The target is a MerR family transcriptional regulator from Salipiger, possibly a single domain of it. The site was a mostly helical surface with a short loop, mixing charged and hydrophobic side chains.

Target sequence: MRIAEFARATGFPVDTLRYYEKIGLIDPPLRDSAGHRVYGDAELRWAEFLHRLRTTGMSISEMLAYARARAEGDATAPERAEMLRQHRAEVAARVANLQECLSVLDTKIATYEAMMSDAKGPDHAAPDHRDQRGTRPQAAE

Starting antibody Fv: VH: EVTLKESGPALVKPTQTLTLTCTFSGFSLSTSKMQAGWIRQPPGKALEWLANIWWFGVEDYNPSLKNRLTISKDTSKNQVVLTMTNMDPVDTATYYCARIKGSRFDVWGQGTMVTVSS VL: DIQMTQSPSSLSASVGDRVTITCLASEDINSYLAWYQQKPGKAPKLLIYAASSLESGVPSRFSGSGSGTDYTLTISSLQPEDFATYYCQQSDFVLWTFGGGTKVEIK

Computed backbone of the complex, before any changes:
Amino acid sequence: MRIAEFARATGFPVDTLRYYEKIGLIDPPLRDSAGHRVYGDAELRWAEFLHRLRTTGMSISEMLAYARARAEGDATAPERAEMLRQHRAEVAARVANLQECLSVLDTKIATYEAMMSDAKGPDHAAPDHRDQRGTRPQAAE
Amino acid sequence: EVTLKESGPALVKPTQTLTLTCTFSGFSLSTSKMQAGWIRQPPGKALEWLANIWWFGVEDYNPSLKNRLTISKDTSKNQVVLTMTNMDPVDTATYYCARIKGSRFDVWGQGTMVTVSS
Amino acid sequence: DIQMTQSPSSLSASVGDRVTITCLASEDINSYLAWYQQKPGKAPKLLIYAASSLESGVPSRFSGSGSGTDYTLTISSLQPEDFATYYCQQSDFVLWTFGGGTKVEIK
């Protein structure tokens, strides 16, 4: 496939793919008789993996260090696994933080729903939205 | 407690090669999955990144200096070494080593002043 | 190559003032931004990493914000010990890059 189709399939902009080639994050692709870049299944699988690393917040510096280690072959597999384990731990921490944020939003929504019930009728019992941890969410900006 | 200490000559003549050593204490380069780097600061000027080395030996260099710099590690001595060739008076600076955790310099050495003059 | 533009280059403020320092990246650095404090004659000290994460042991009056290309360090109530030069630094791109620094002077 050509570079425009490859960009759509991988989720990277064309300029990003050209930059990744320049810095060695992806190998220069084969070229057809007209000189156009041609990408195959192996290139697609690699670029899809890089996209998952990037969208989960890995820096280009970290991705390049991973790619350089990969280029040395199976001997660096333990180091590459450790890099991915460390990245996974960082991602898991962000997921946990986002789940906490969802809990705060749920509490806030329930507060406003109770106010809407109070506004509609004589039932004015507004619940205390402190959770089981005994904390009341602060008014957040 | 993690500490880093830079060592090397305080005075270097123009054209000579500078070799700086960073010695880690309270932290093992051989068992830890962390990086180290070098940064310099000319007197009264901003910080300038020089080089990083990954625990698995991958090296990154400032491209404006890449032909002059070599970073290496000696895990048996718990040391990281910076070599800079063809020193010039404009390279007069305080040189720092630092530990890299994730993508940040979390522990710095005290720095060593290197003067380049005749 | 990525460029980091830090502003202002210097400022003067009174104890208790809110101080804001900005750092502009020439490209999106995906929140890979750190802030360092450097007092005269001392090594830099990490304050903030990942744009907004406070390093352990750093006072809560320091905070970081921003995303993409625009980042800010805020000191909510300036203290006499905050007299220093502050540097931002990006670590997304291979060429780790510092800003030019902001010197904070206490009136």

Residues are numbered sequentially along each chain, not by an antibody scheme. All structures and outcomes here were computed predictions, untested by experiment.

Initially, heavy-chain W54, W55 and F56 in CDR-H2 covered the helices around target A65 and M83, and heavy-chain D60 paired with target R68. The light chain met the target's G57–S59 loop and flanking residues, including R54, I60 and S61.

## Candidate 1

Heavy-chain V58→L + light-chain Y32→I was strongly disfavored by the calculation relative to the start. The valine had rested against target A65 and R68, while the tyrosine had hydrogen-bonded to target E62 and the backbone of G57 and S59. Isoleucine cannot make those bonds, but no reliable pose emerged to show which mutation mattered.

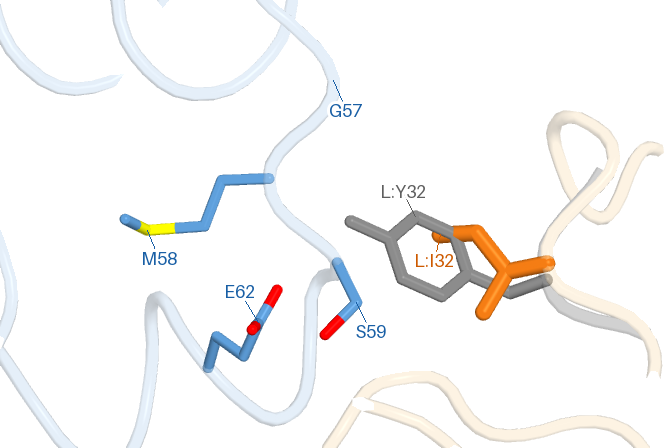
Light-chain Y32→I is overlaid on the earlier pose, with the old side chain gray, the new one orange, and target G57, M58, S59 and E62 blue. Here and below, any dashes link polar atoms that lie close in one sampled model; the description keeps to bonds found in a majority of the models.

## Candidate 2

With light-chain Y32→E + V94→I, predicted binding was greatly reduced. The valine had touched target L64. Glutamate in place of the loop-covering ring may have been repelled by target E62, although the complex was too uncertain to tell.

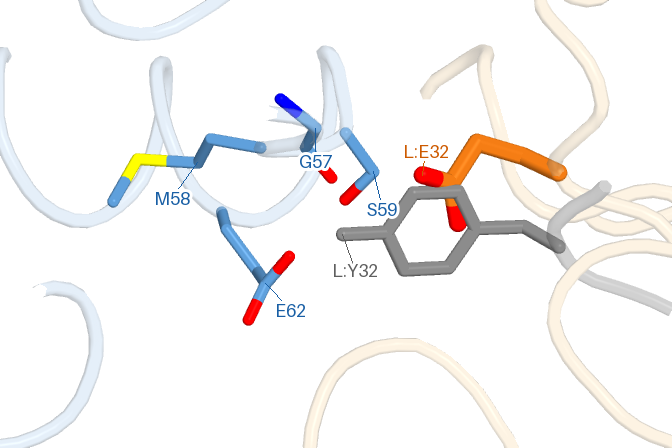
Light-chain Y32→E is shown with target G57, M58, S59 and E62.

## Candidate 3

Heavy-chain S103→N + light-chain Y32→I improved predicted binding and became the best design so far. The serine had only grazed target S59 and E62, whereas the longer asparagine hydrogen-bonded to both. Isoleucine gave up the tyrosine's hydrogen bonds but still lay against S59, so the heavy chain may have taken over that polar role.

Elsewhere, heavy-chain R104 gained a salt bridge to target E90, light-chain N30 bonded to the target R54 backbone, and light-chain V94 met target S61. Heavy-chain F56 and V58 lost some packing.

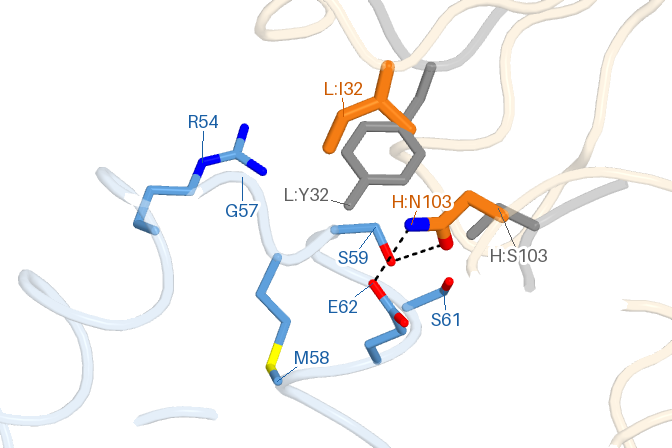
Light-chain Y32→I and heavy-chain S103→N appear near target R54, S59 and E62.

## Candidate 4

The calculation strongly disfavored heavy-chain G102→A + light-chain N30→G. Heavy-chain G102 had scarcely reached target E62, while light-chain N30 had both packed against and bonded to target R54. Removing that side chain may have been costly, but no dependable pose was available to confirm it.

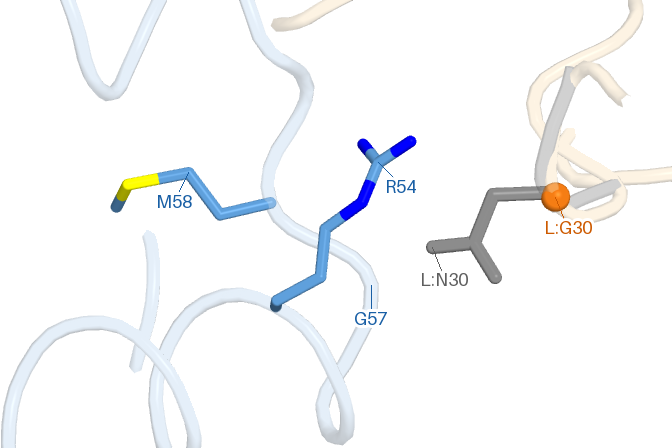
Light-chain N30→G is overlaid on the earlier pose beside target R54, G57 and M58.

## Candidate 5

Heavy-chain V58→L + G102→A was favored, and both mutations were carried forward. Leucine packed against target A65 and R68, where the shorter valine had only brushed R68, and alanine's methyl group met target E90. Each mutation had appeared in a disfavored pair, a reminder that a pair's outcome is no verdict on either member.

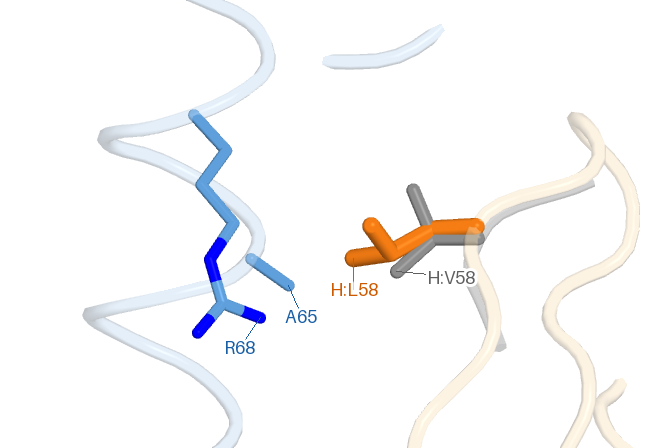
Heavy-chain V58→L is shown with target A65 and R68.

## Candidate 6

Heavy-chain A102→R + light-chain S91→R left predicted binding essentially unchanged and was not kept. Where alanine had touched target E90, arginine formed salt bridges with E62 and E90 and a hydrogen bond to H87. The light-chain arginine turned a marginal contact with target S61 into hydrogen bonding and packing. The cost of desolvating and ordering long, charged side chains may have offset these gains.

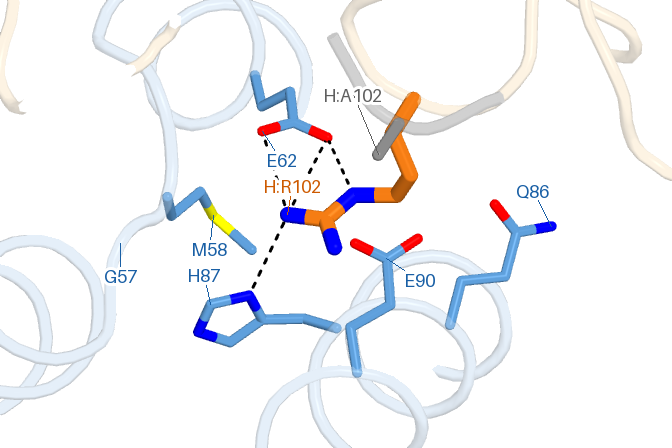
Heavy-chain A102→R appears among target E62, Q86, H87 and E90.

## Candidate 7

After light-chain I32→Y + D92→V, predicted binding fell sharply. The isoleucine had touched target S59, and the CDR-L3 aspartate had formed a salt bridge with target R54 and bonded to the I60 backbone. Valine's side chain can do neither, a plausible cause even with tyrosine restored, though the binder could not be placed reliably.

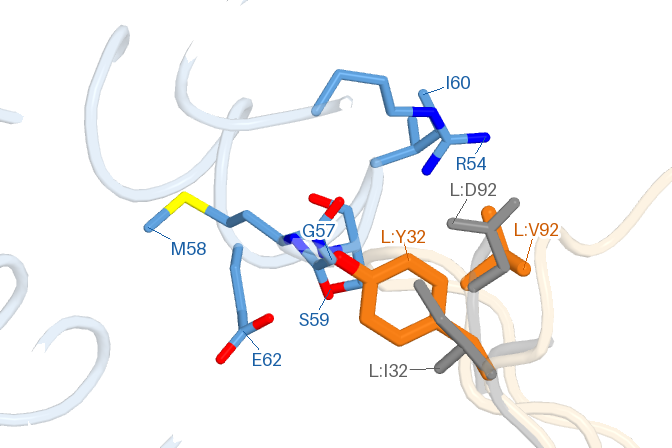
Light-chain I32→Y + D92→V is overlaid on the earlier pose near target R54, S59, I60 and E62.

## Candidate 8

Heavy-chain L58→I + light-chain S91→K was heavily disfavored. Lysine gained a hydrogen bond to target S61, but isoleucine lost leucine's packing on target A65 and hardly reached R68. The salt bridge from heavy-chain D60 to R68 also vanished, as did light-chain V94's contact with S61. Branching nearer the backbone may have fitted poorly at heavy-chain position 58.

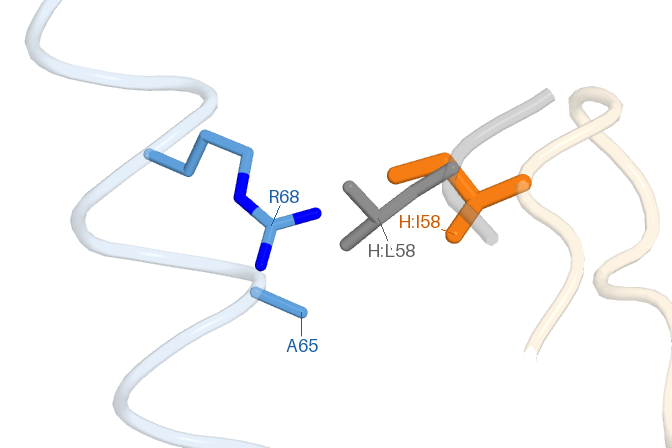
Heavy-chain L58→I is shown beside target A65 and R68.

## Candidate 9

Heavy-chain W55→S + A102→G greatly reduced predicted binding. Tryptophan had spanned target E82, M83 and Q86, whereas serine only skimmed E79, and glycine gave up the packing on E90. Hydrogen bonds to target R54, S59 and Q86 disappeared too. Despite new contacts with target S61 and A69, losing the broad ring probably loosened the interface.

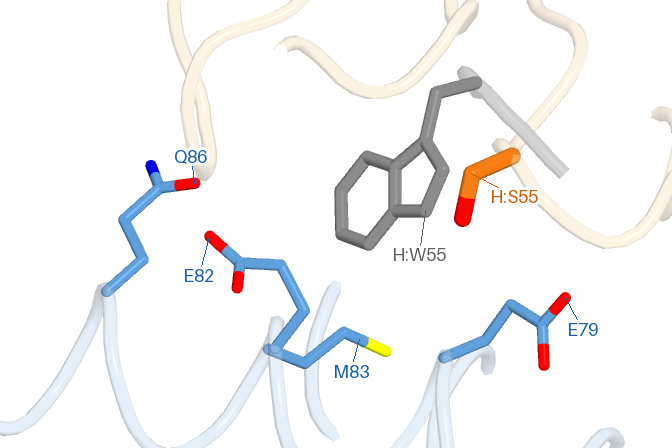
Heavy-chain W55→S appears with target E79, E82, M83 and Q86.

## Candidate 10

For heavy-chain R104→Y + light-chain F93→I, the calculation was far less favorable. Tyrosine found no lasting contact to replace arginine's salt bridge with target E90. Isoleucine lost phenylalanine's packing against target Y19 and I60 and merely grazed S61. Either loss could have outweighed the light chain's added hydrogen bonding to S61.

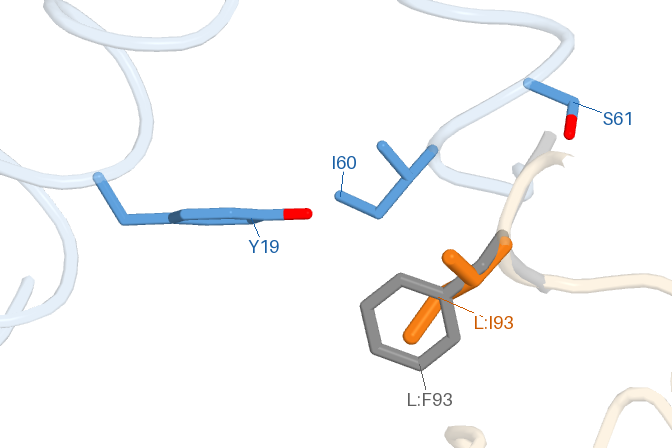
Light-chain F93→I is shown with target Y19, I60 and S61.

## Candidate 11

With heavy-chain N103→R + light-chain W96→S, predicted binding stayed about level, and the best design so far stood. Arginine exchanged asparagine's hydrogen bonds to target S59 and E62 for packing on both, a salt bridge to E62 and a bond to the G57 backbone. The tryptophan had been marginal at target S61, so serine's lack of contact may have cost little.

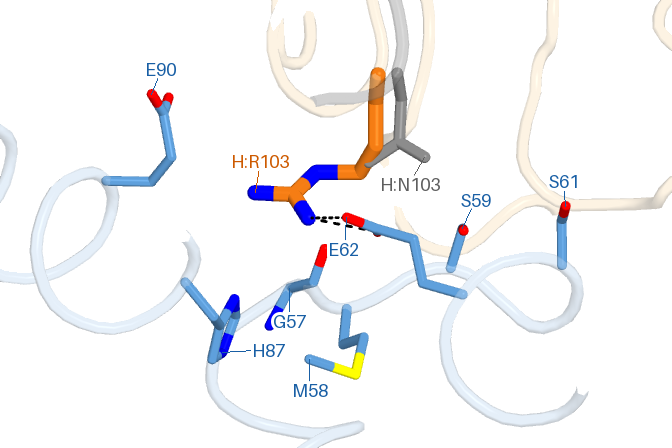
Heavy-chain N103→R appears near target G57, S59 and E62.

## Candidate 12

Heavy-chain L58→V + light-chain D92→Y reduced predicted binding. Valine withdrew from target A65 and nearly from R68. Tyrosine kept the backbone-to-backbone bonds with target I60 and S61 and packed against S59 and I60, but offered R54 a hydrogen bond in place of a salt bridge. Light-chain N30 also stopped packing on R54. The preserved backbone pairing may have limited the damage.

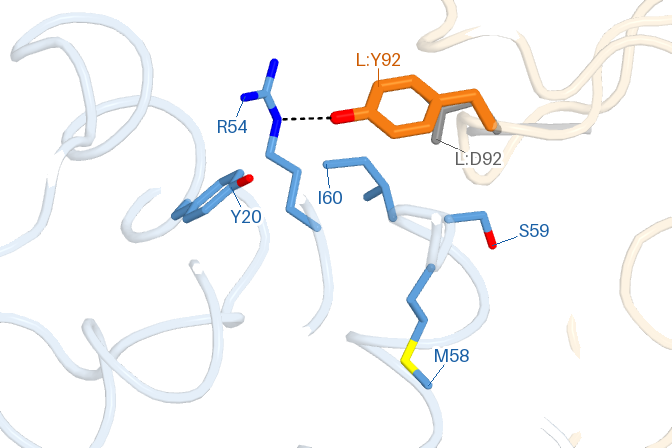
Light-chain D92→Y is shown with target R54, S59 and I60.

## Candidate 13

Heavy-chain W55→V + light-chain N30→W was strongly disfavored by the calculation. It removed the ring lying over target E82, M83 and Q86 and put a bulky one where a small amide had bonded to target R54. Either could have disturbed the fit, but the modelled arrangement was too uncertain to interpret.

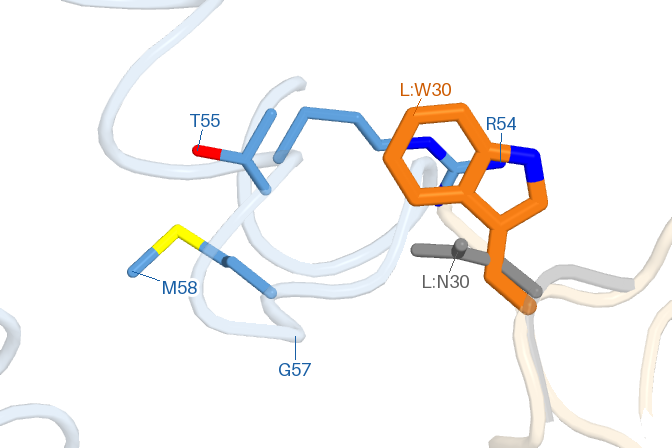
Light-chain N30→W is overlaid on the earlier pose beside target R54, T55, G57 and M58.

## Candidate 14

Heavy-chain F56→Y + light-chain N30→E brought a large drop in predicted binding. Phenylalanine had lain against target E79 and M83, where an added hydroxyl might fit badly. Glutamate, unlike asparagine, could not donate a side-chain hydrogen bond to the target R54 backbone. Without a trustworthy pose, both explanations remained tentative.

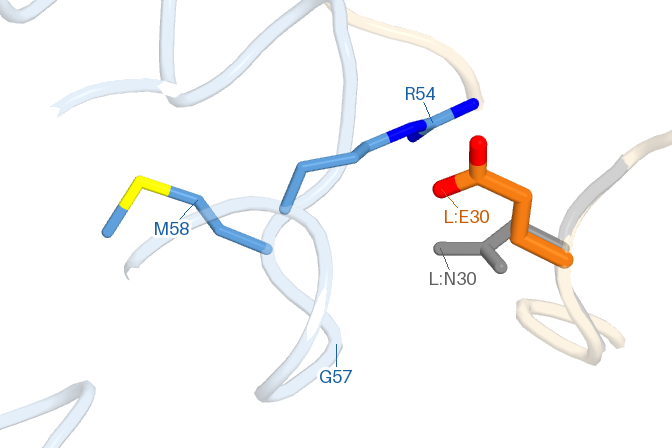
Light-chain N30→E is overlaid on the earlier pose near target R54, G57 and M58.

## The resulting design

Candidate 5 was the overall best, with predicted binding much improved over the start and a confidently modelled interface. It carried heavy-chain V58→L + G102→A + S103→N and light-chain Y32→I.

Final sequence: VH: EVTLKESGPALVKPTQTLTLTCTFSGFSLSTSKMQAGWIRQPPGKALEWLANIWWFGLEDYNPSLKNRLTISKDTSKNQVVLTMTNMDPVDTATYYCARIKANRFDVWGQGTMVTVSS VL: DIQMTQSPSSLSASVGDRVTITCLASEDINSILAWYQQKPGKAPKLLIYAASSLESGVPSRFSGSGSGTDYTLTISSLQPEDFATYYCQQSDFVLWTFGGGTKVEIK

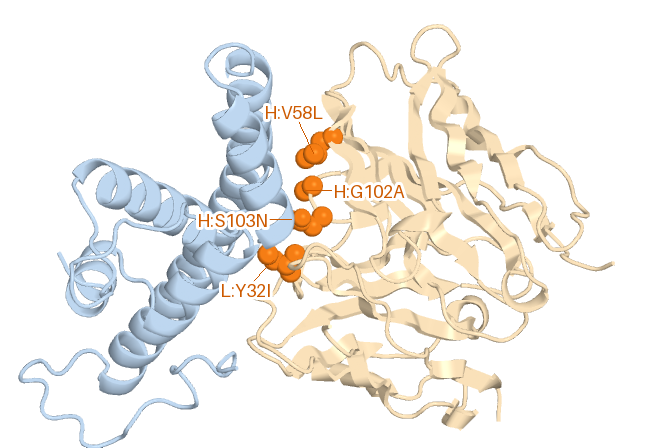
The whole complex shows the target in pale blue and the binder in pale orange, with side chains changed from the start as orange spheres.

Because mutations came in pairs, preferences at single positions are inferences. On the heavy chain, the predictions favored aromatic W54, W55 and F56 around target M83, leucine at 58 against target A65 and R68, and complementary charges, with D60 facing target R68 and R104 facing target E90. Position 103 suited a hydrogen-bond donor reaching target E62, and position 102 suited alanine. Arginine was tolerated at either without evident gain.

On the light chain, they favored N30 and acidic D92 at target R54, backbone pairing from position 92 to target I60 and S61, and aromatic F93 against target Y19 and I60. Isoleucine at 32 was favored only in designs whose heavy chain also hydrogen-bonded to the target loop. The changes to avoid, by these predictions, were shrinking heavy-chain W55 or light-chain F93, replacing light-chain N30, and giving up the salt bridges to target R54, R68 and E90.